Engineer: The target is a RapZ C-terminal domain-containing protein from Planctomycetota.

Target sequence: MDRPRRLTLMTFGFKYGSPNTNYYFDVSFLKNPAREAQWGLFASPDETMREWVLSQPLCQSFLDTAVPLIRLLLEADDDVRIGLGCNSGRHRSVIVANELARRLKDDNVCVRIVNREEVVQ

Starting binder: MSKELKSASLKFKITSDNDDEESFLAIQFAAFLLNILKKHSNKKIIKKIKSLAKKLAKIFPDNKEAQKIFKEIKKI

Here is the predicted structure of the unmutated complex.
Amino acid sequence: MDRPRRLTLMTFGFKYGSPNTNYYFDVSFLKNPAREAQWGLFASPDETMREWVLSQPLCQSFLDTAVPLIRLLLEADDDVRIGLGCNSGRHRSVIVANELARRLKDDNVCVRIVNREEVVQ
Amino acid sequence: MSKELKSASLKFKITSDNDDEESFLAIQFAAFLLNILKKHSNKKIIKKIKSLAKKLAKIFPDNKEAQKIFKEIKKI
Repeated sequence: MDRPRRLTLMTFGFKYGSPNTNYYFDVSFLKNPAREAQWGLFASPDETMREWVLSQPLCQSFLDTAVPLIRLLLEADDDVRIGLGCNSGRHRSVIVANELARRLKDDNVCVRIVNREEVVQ
Repeated sequence: MSKELKSASLKFKITSDNDDEESFLAIQFAAFLLNILKKHSNKKIIKKIKSLAKKLAKIFPDNKEAQKIFKEIKKI
């Protein structure tokens, strides 16, 4: 890559409409932390919830496969926008987006996350 | 996978497919590769897509629809 690439990861909830992105992944296959007794529906992701979601074997399989696919897109295009969706867009998609950003960060790639459904306090 | 869990996953989609979560991933990745191919015709990119399709076919060997797509990609 001879010039900087931009990657935008947009988290969204499917119940609130499709993302305005050329690509998306549906991460609804991951177990929903909002259904667990230790978290409520409106809890913000914390380190315990992050660890619980990321520890799912299918989450690791997804990440291991998605990273090379996204890197291929960044070779082909200098401005890549990808949606990451679950039903509400508040937990699973946000946790996965943050981990993808961590894995994809390098000197020539600017990674930005846009959490469409997050309420800022 | 329990019969109750498989039965619940079939409520919205009537399919004979019993490995829902892995099949869901395999089909998503196959569709993702096709979308890249629709938008990019560079020979270096196509070669890398074919290499990834070969890898994905090994990772997800049991999904017939995804395998069909991976085979088509490898022929390009």

Analyst: All structures and mutation effects here come from computation rather than experiment.

Engineer: The first trial is F24A/I36V/I45V on the binder. What happens?

Analyst: In helix 2, F24 lies against target D26 and F29, and I36 against target L73. In helix 3, I45 meets target L72, E75 and A76. Predicted binding is reduced. A24 has no lasting contact and V45 only grazes the target, although V36 reaches target Y23 and L73. Lost nonpolar packing probably explains it, but the three mutations cannot be separated.

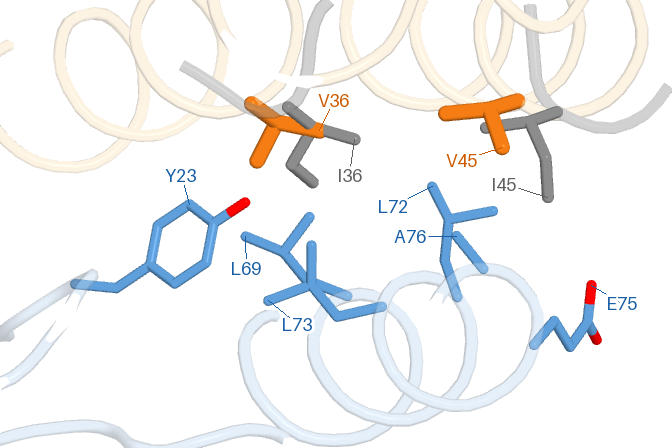
I36V and I45V near target Y23, L72, L73 and A76, with old side chains gray, new ones orange and target residues blue. These views use one predicted model apiece and draw its polar contacts as dashes; the text follows the consensus of the predictions, so the two can differ.

Engineer: What about K39V, in helix 2?

Analyst: The lysine rests on target Y23. Valine is predicted to be tolerated, despite making no consistent contact, so the lysine seems to contribute little. The starting design remains the best design so far.

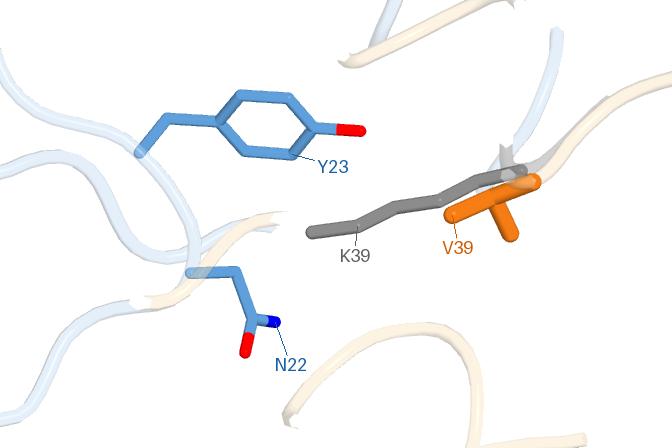
K39V beside target N22 and Y23.

Engineer: Next comes L25T/Q28N/K48Y.

Analyst: Binder L25 touches target F29 and F62, Q28 hydrogen-bonds to the backbone of target D26, and K48 lies along target L72 and forms a salt bridge with E75. The set is strongly disfavored by the calculation, with no reliable placement of the binder. Losing nonpolar surface, reach or charge could each matter.

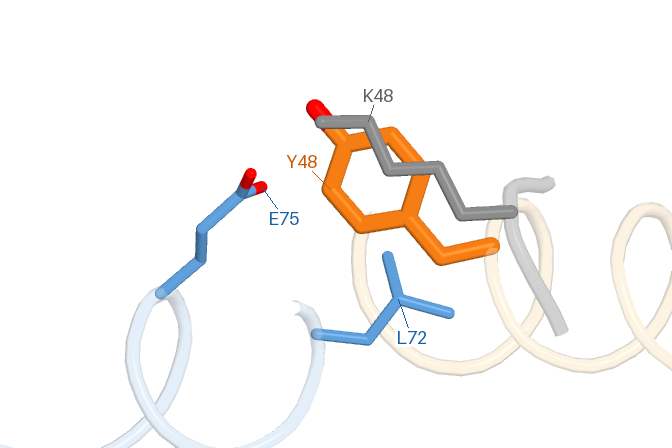
K48Y beside target L72 and E75.

Engineer: And K39S/K48Y/I49Y?

Analyst: Binder K39 contacts target Y23, while K48 and I49 flank target L72, with the lysine also pairing with E75. This is predicted to be severely damaging, and again the bound arrangement is uncertain. Tyrosine cannot keep the salt bridge, and two neighboring rings may crowd the site. K48Y is common to this trial and the previous one, but is not isolated in either.

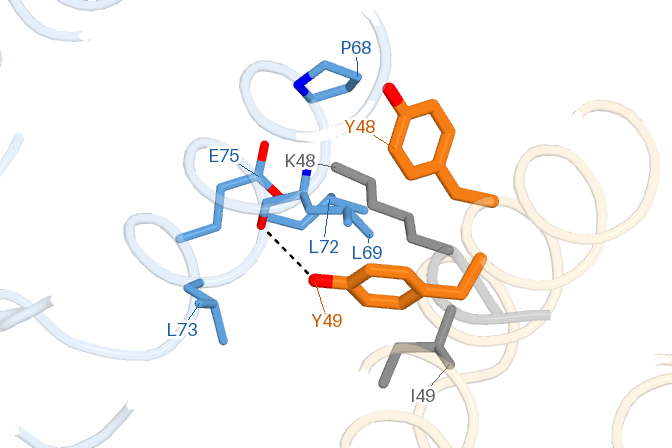
I49Y and K48Y near target L69, L72 and E75.

Engineer: What does E21K/N35K do?

Analyst: Both are in helix 2, with E21 against target F29 and L58, and N35 against target Y23. Predicted binding is improved, making this the best design so far. K21 keeps the same partners, while K35 stays on Y23 and adds a hydrogen bond to the backbone of target N22. Binder L52 also gains target P68 and L69. Lysine's longer reach may help at 35, though the charge reversal at 21 could contribute too.

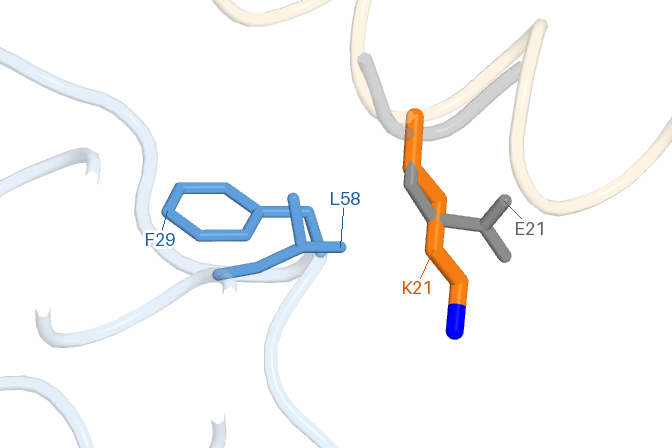
E21K beside target F29 and L58.

Engineer: On that background, how does K39D fare?

Analyst: Binder K39 now only brushes target N22 and Y23. Aspartate is computed to be favorable and is carried forward. It hydrogen-bonds to both residues, and binder K35 now bonds to the N22 side chain and, through its own backbone, to Y23. A short hydrogen-bond acceptor seems to suit this polar edge, offering something neither lysine nor valine can.

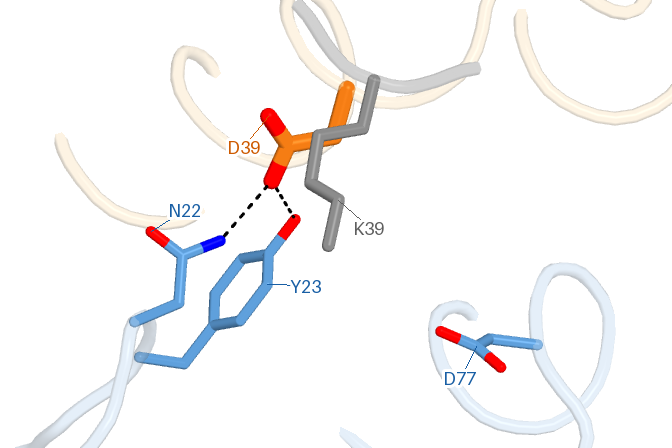
K39D near target N22, Y23 and D77.

Engineer: Then I36L alone?

Analyst: Binder I36 sits against target Y23 and L73. Leucine is predicted to be very damaging, and no dependable bound structure emerges. There are no new contacts to explain why. Since the two side chains are the same size and differ in branching, I infer that shape matters here.

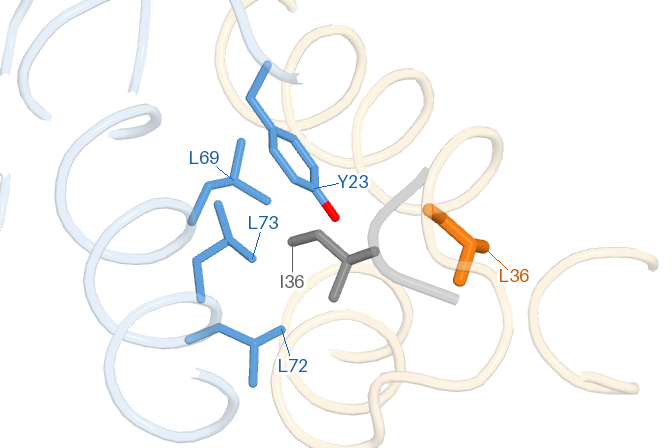
I36L, overlaid on the earlier design's pose, near target Y23, L69, L72 and L73.

Engineer: What about H40F, in the loop after helix 2?

Analyst: The histidine touches target A76. With phenylalanine, predicted binding is essentially unchanged, so H40 stays. The new ring keeps A76 and reaches target D77, suggesting that one flat ring can stand in for another.

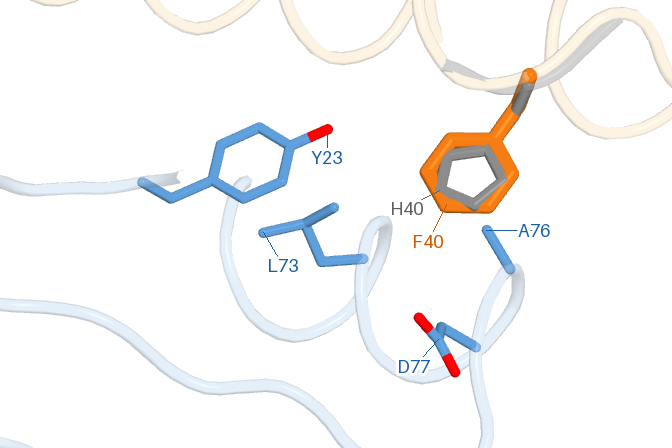
H40F near target L73, A76 and D77.

Engineer: And I59K, in helix 3?

Analyst: The isoleucine has only glancing contact with target T65. Lysine is computed to be neutral and is not kept. It hydrogen-bonds to T65, but a bond at the rim probably gains little over bonding to water.

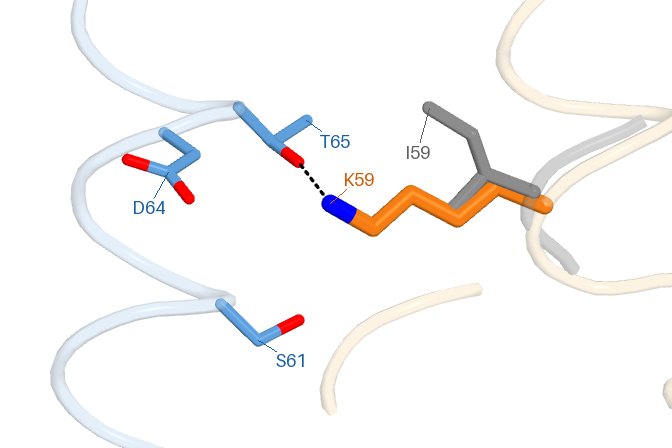
I59K near target S61, D64 and T65.

Engineer: How does K35R/K75A compare?

Analyst: Binder K35 packs and hydrogen-bonds with target N22 and Y23, whereas K75, in helix 4, has no regular target partner. The pair is predicted to be tolerated, without a gain, and both lysines stay. Arginine holds the same target residues, now bonding to the N22 backbone, and A75 remains out of contact. Either long, basic side chain appears to serve at 35.

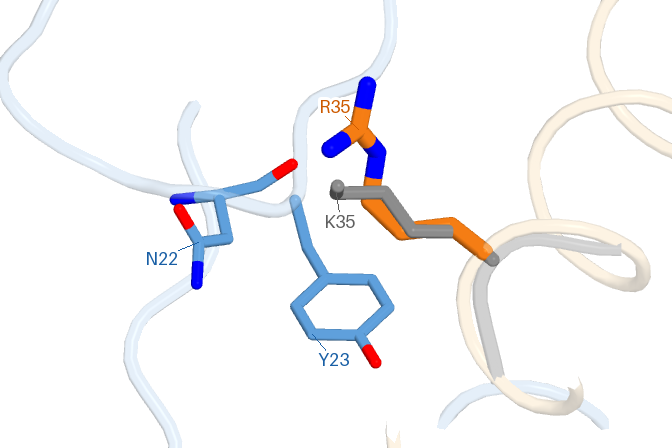
K35R beside target N22 and Y23.

Engineer: Next is N18Q/Q28N/L52Y.

Analyst: Binder N18 skims target L58, Q28 rests on target D26 and bonds to its backbone, and L52 covers target P68, L69 and L72. Predicted binding is sharply reduced. Q18 stays marginal, and N28 keeps the bond but loses the packing. Y52 bonds to the backbone of target T65 and leaves L72, as does binder I45. The larger ring may disturb the fit along that target helix, although shortening residue 28 could also be responsible.

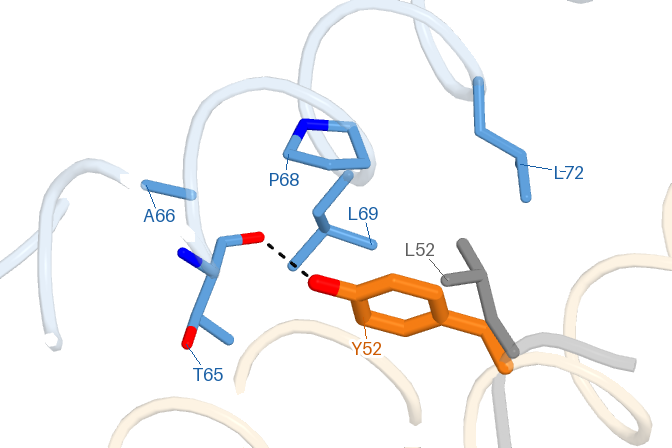
L52Y near target T65, P68, L69 and L72.

Engineer: What happens with K11L/Q28K/D39M?

Analyst: Binder K11, in helix 1, has no stable target contact. Q28 bonds to the target D26 backbone, and D39 to target N22 and Y23. The combination is computed to be highly unfavorable, and the binder cannot be placed with confidence. Methionine cannot reproduce aspartate's hydrogen bonds, and lysine lacks glutamine's amide, so either polar anchor may be at fault.

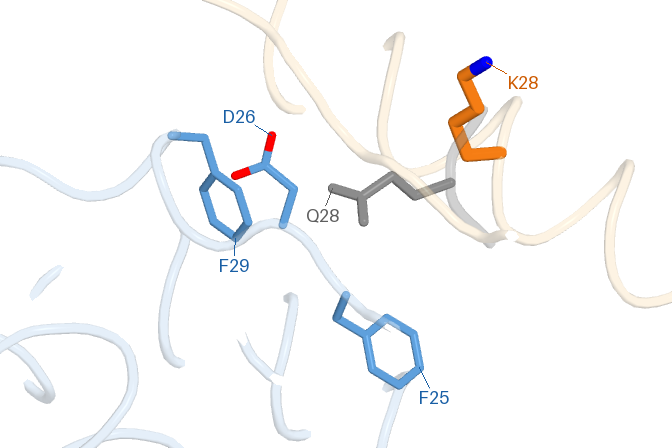
Q28K near target F25, D26 and F29.

Engineer: And F32M/I36F/L52R?

Analyst: Binder F32 nestles among target Y23, F25, L69 and L73. I36 touches target Y23 and L73, and L52 spans target P68, L69 and L72. These mutations are disfavored by the calculation. M32 loses both leucines, F36 trades Y23 for L72 and A76, and R52 retains only L69. Binder K35 and D39 also lose their bonds to target N22. Reshaping the hydrophobic center plausibly unsettles the polar edge as well.

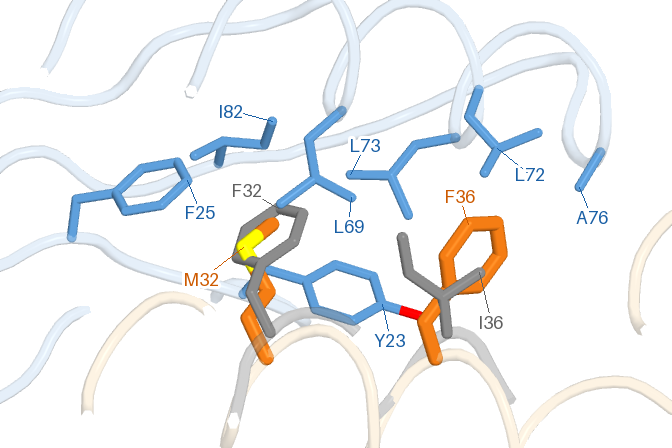
F32M and I36F among target Y23, F25, L69, L72 and L73.

Engineer: What about E22Y, early in helix 2?

Analyst: The glutamate scarcely reaches target L58. Predicted binding is about the same with tyrosine, so E22 is retained. The ring makes equally faint contact, and is probably poorly placed to use its extra surface.

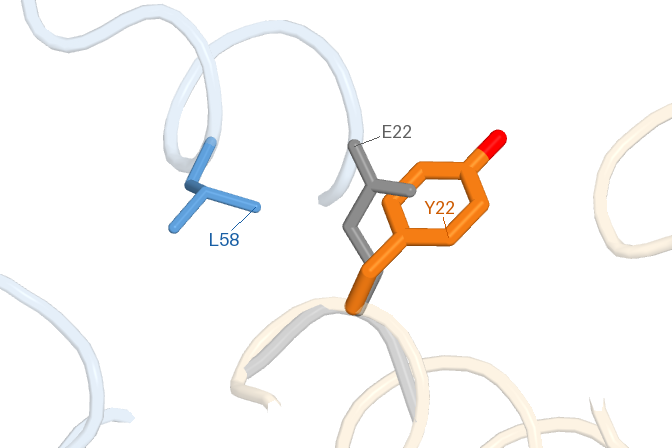
E22Y beside target L58.

Engineer: How about H40Q?

Analyst: Binder H40 still lies against target A76. Glutamine is predicted to be damaging. It hardly meets A76, binder D39 loses its bonds to target N22 and Y23, and the K35 backbone bond to Y23 disappears. Given that phenylalanine is tolerated, a ring here may help seat the neighboring polar residues.

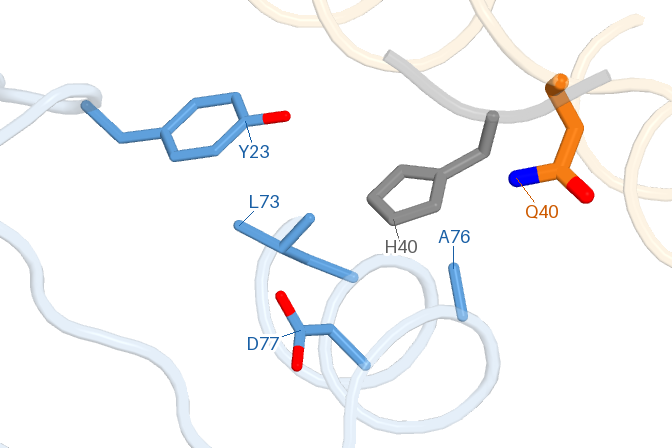
H40Q near target Y23, A76 and D77.

Engineer: Next comes K11R/F29Q/K48R.

Analyst: Binder K11 makes no sustained contact, and binder F29 lies among target F25, F62, T65, A66 and L69. K48 touches target L72 and pairs with E75. The set is predicted to be advantageous and becomes the best design so far. Q29 keeps the ring's partners except A66 and adds a hydrogen bond to T65. R48 preserves the salt bridge and the L72 contact, while R11 stays off the interface. Glutamine may suit a pocket that holds a hydroxyl among nonpolar groups, but no single mutation can be credited.

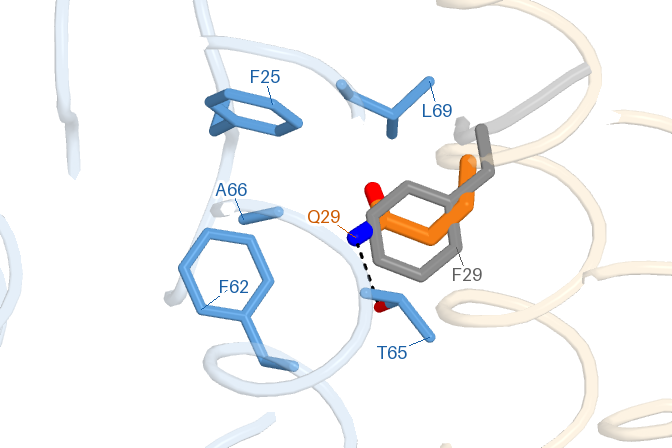
F29Q among target F25, F62, T65, A66 and L69.

Engineer: What does K13M add?

Analyst: This helix 1 lysine has no persistent contact with the target. The calculation is indifferent to the mutation, and K13 stays. Methionine makes no lasting contact either, which likely explains the lack of effect.

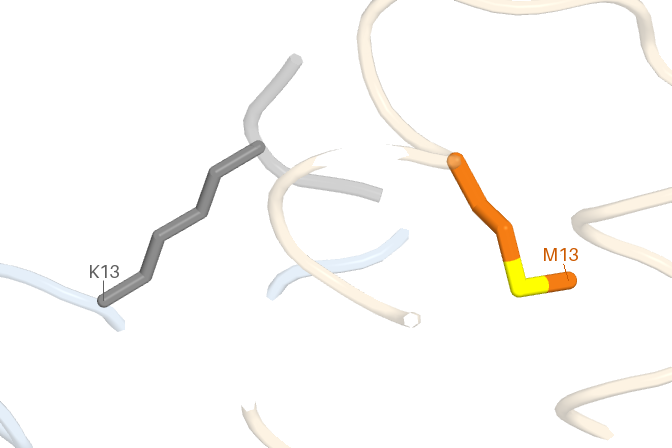
K13M, with the old binder overlaid on the new pose and no target residue near enough to draw.

Engineer: And L25M/Q28M/I45T?

Analyst: Binder L25 now meets target S61 and F62. Q28 touches target F25 and D26 and bonds to the D26 backbone, and I45 contacts target E75 and A76. The trial is computed to be unfavorable. M25 adds target F29 and M28 adds target F62, but the D26 bond is gone and T45 only brushes A76. The extra packing apparently fails to repay those losses.

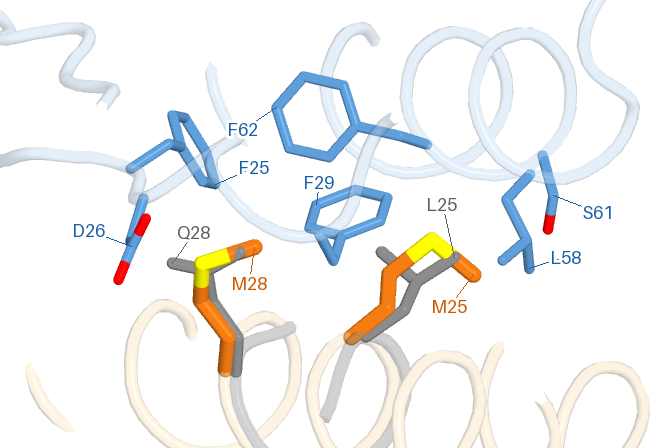
Q28M and L25M near target F25, D26, F29, S61 and F62.

Engineer: Which design is best overall?

Analyst: The one carrying K11R/E21K/F29Q/N35K/K39D/K48R. Its predicted binding is greatly improved over the start, and its interface is modelled with confidence.

Final binder: MSKELKSASLRFKITSDNDDKESFLAIQQAAFLLKILKDHSNKKIIKRIKSLAKKLAKIFPDNKEAQKIFKEIKKI

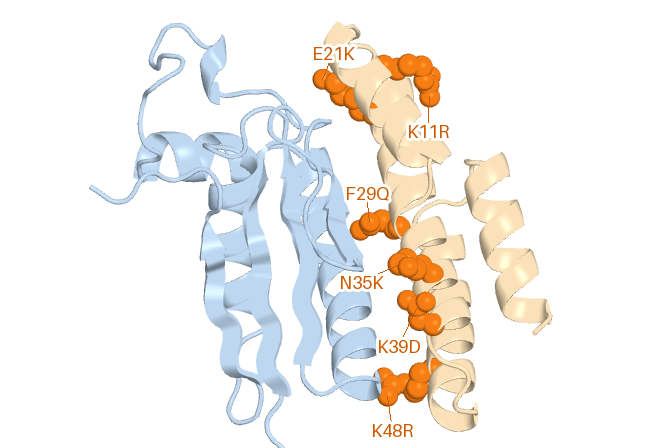
The final complex, with the target pale blue, the binder pale orange and side chains that differ from the start as orange spheres.

Engineer: What does this target want from a binder?

Analyst: The predictions favor a closely fitted nonpolar center with polar anchors around it. Binder helix 2 supplies F24, L25, F32, L33 and I36 against a surface that includes target Y23, F25, F29, F62, L69 and L73. Helix 3 lays I45, I49 and L52 along the target helix from P68 to A76. The clearest single-mutation evidence is for isoleucine over leucine at binder position 36, aspartate at 39 to bond with target N22 and Y23, and a ring at 40 against target A76.

With less certainty, the predictions favor lysine or arginine at binder position 35 near target N22, and at 48 opposite target E75. They also favor glutamine at 28 for the target D26 backbone, while the improved designs carry lysine at 21 and, in the final one, glutamine at 29 by target T65.

They argue against shrinking binder positions 24 or 45, replacing Q28 or F32, and putting tyrosine at 48, 49 or 52, although those mutations appear only in combinations. The substitutions at 13, 22 and 59 bring no predicted gain, and a new contact is not enough by itself to improve predicted binding.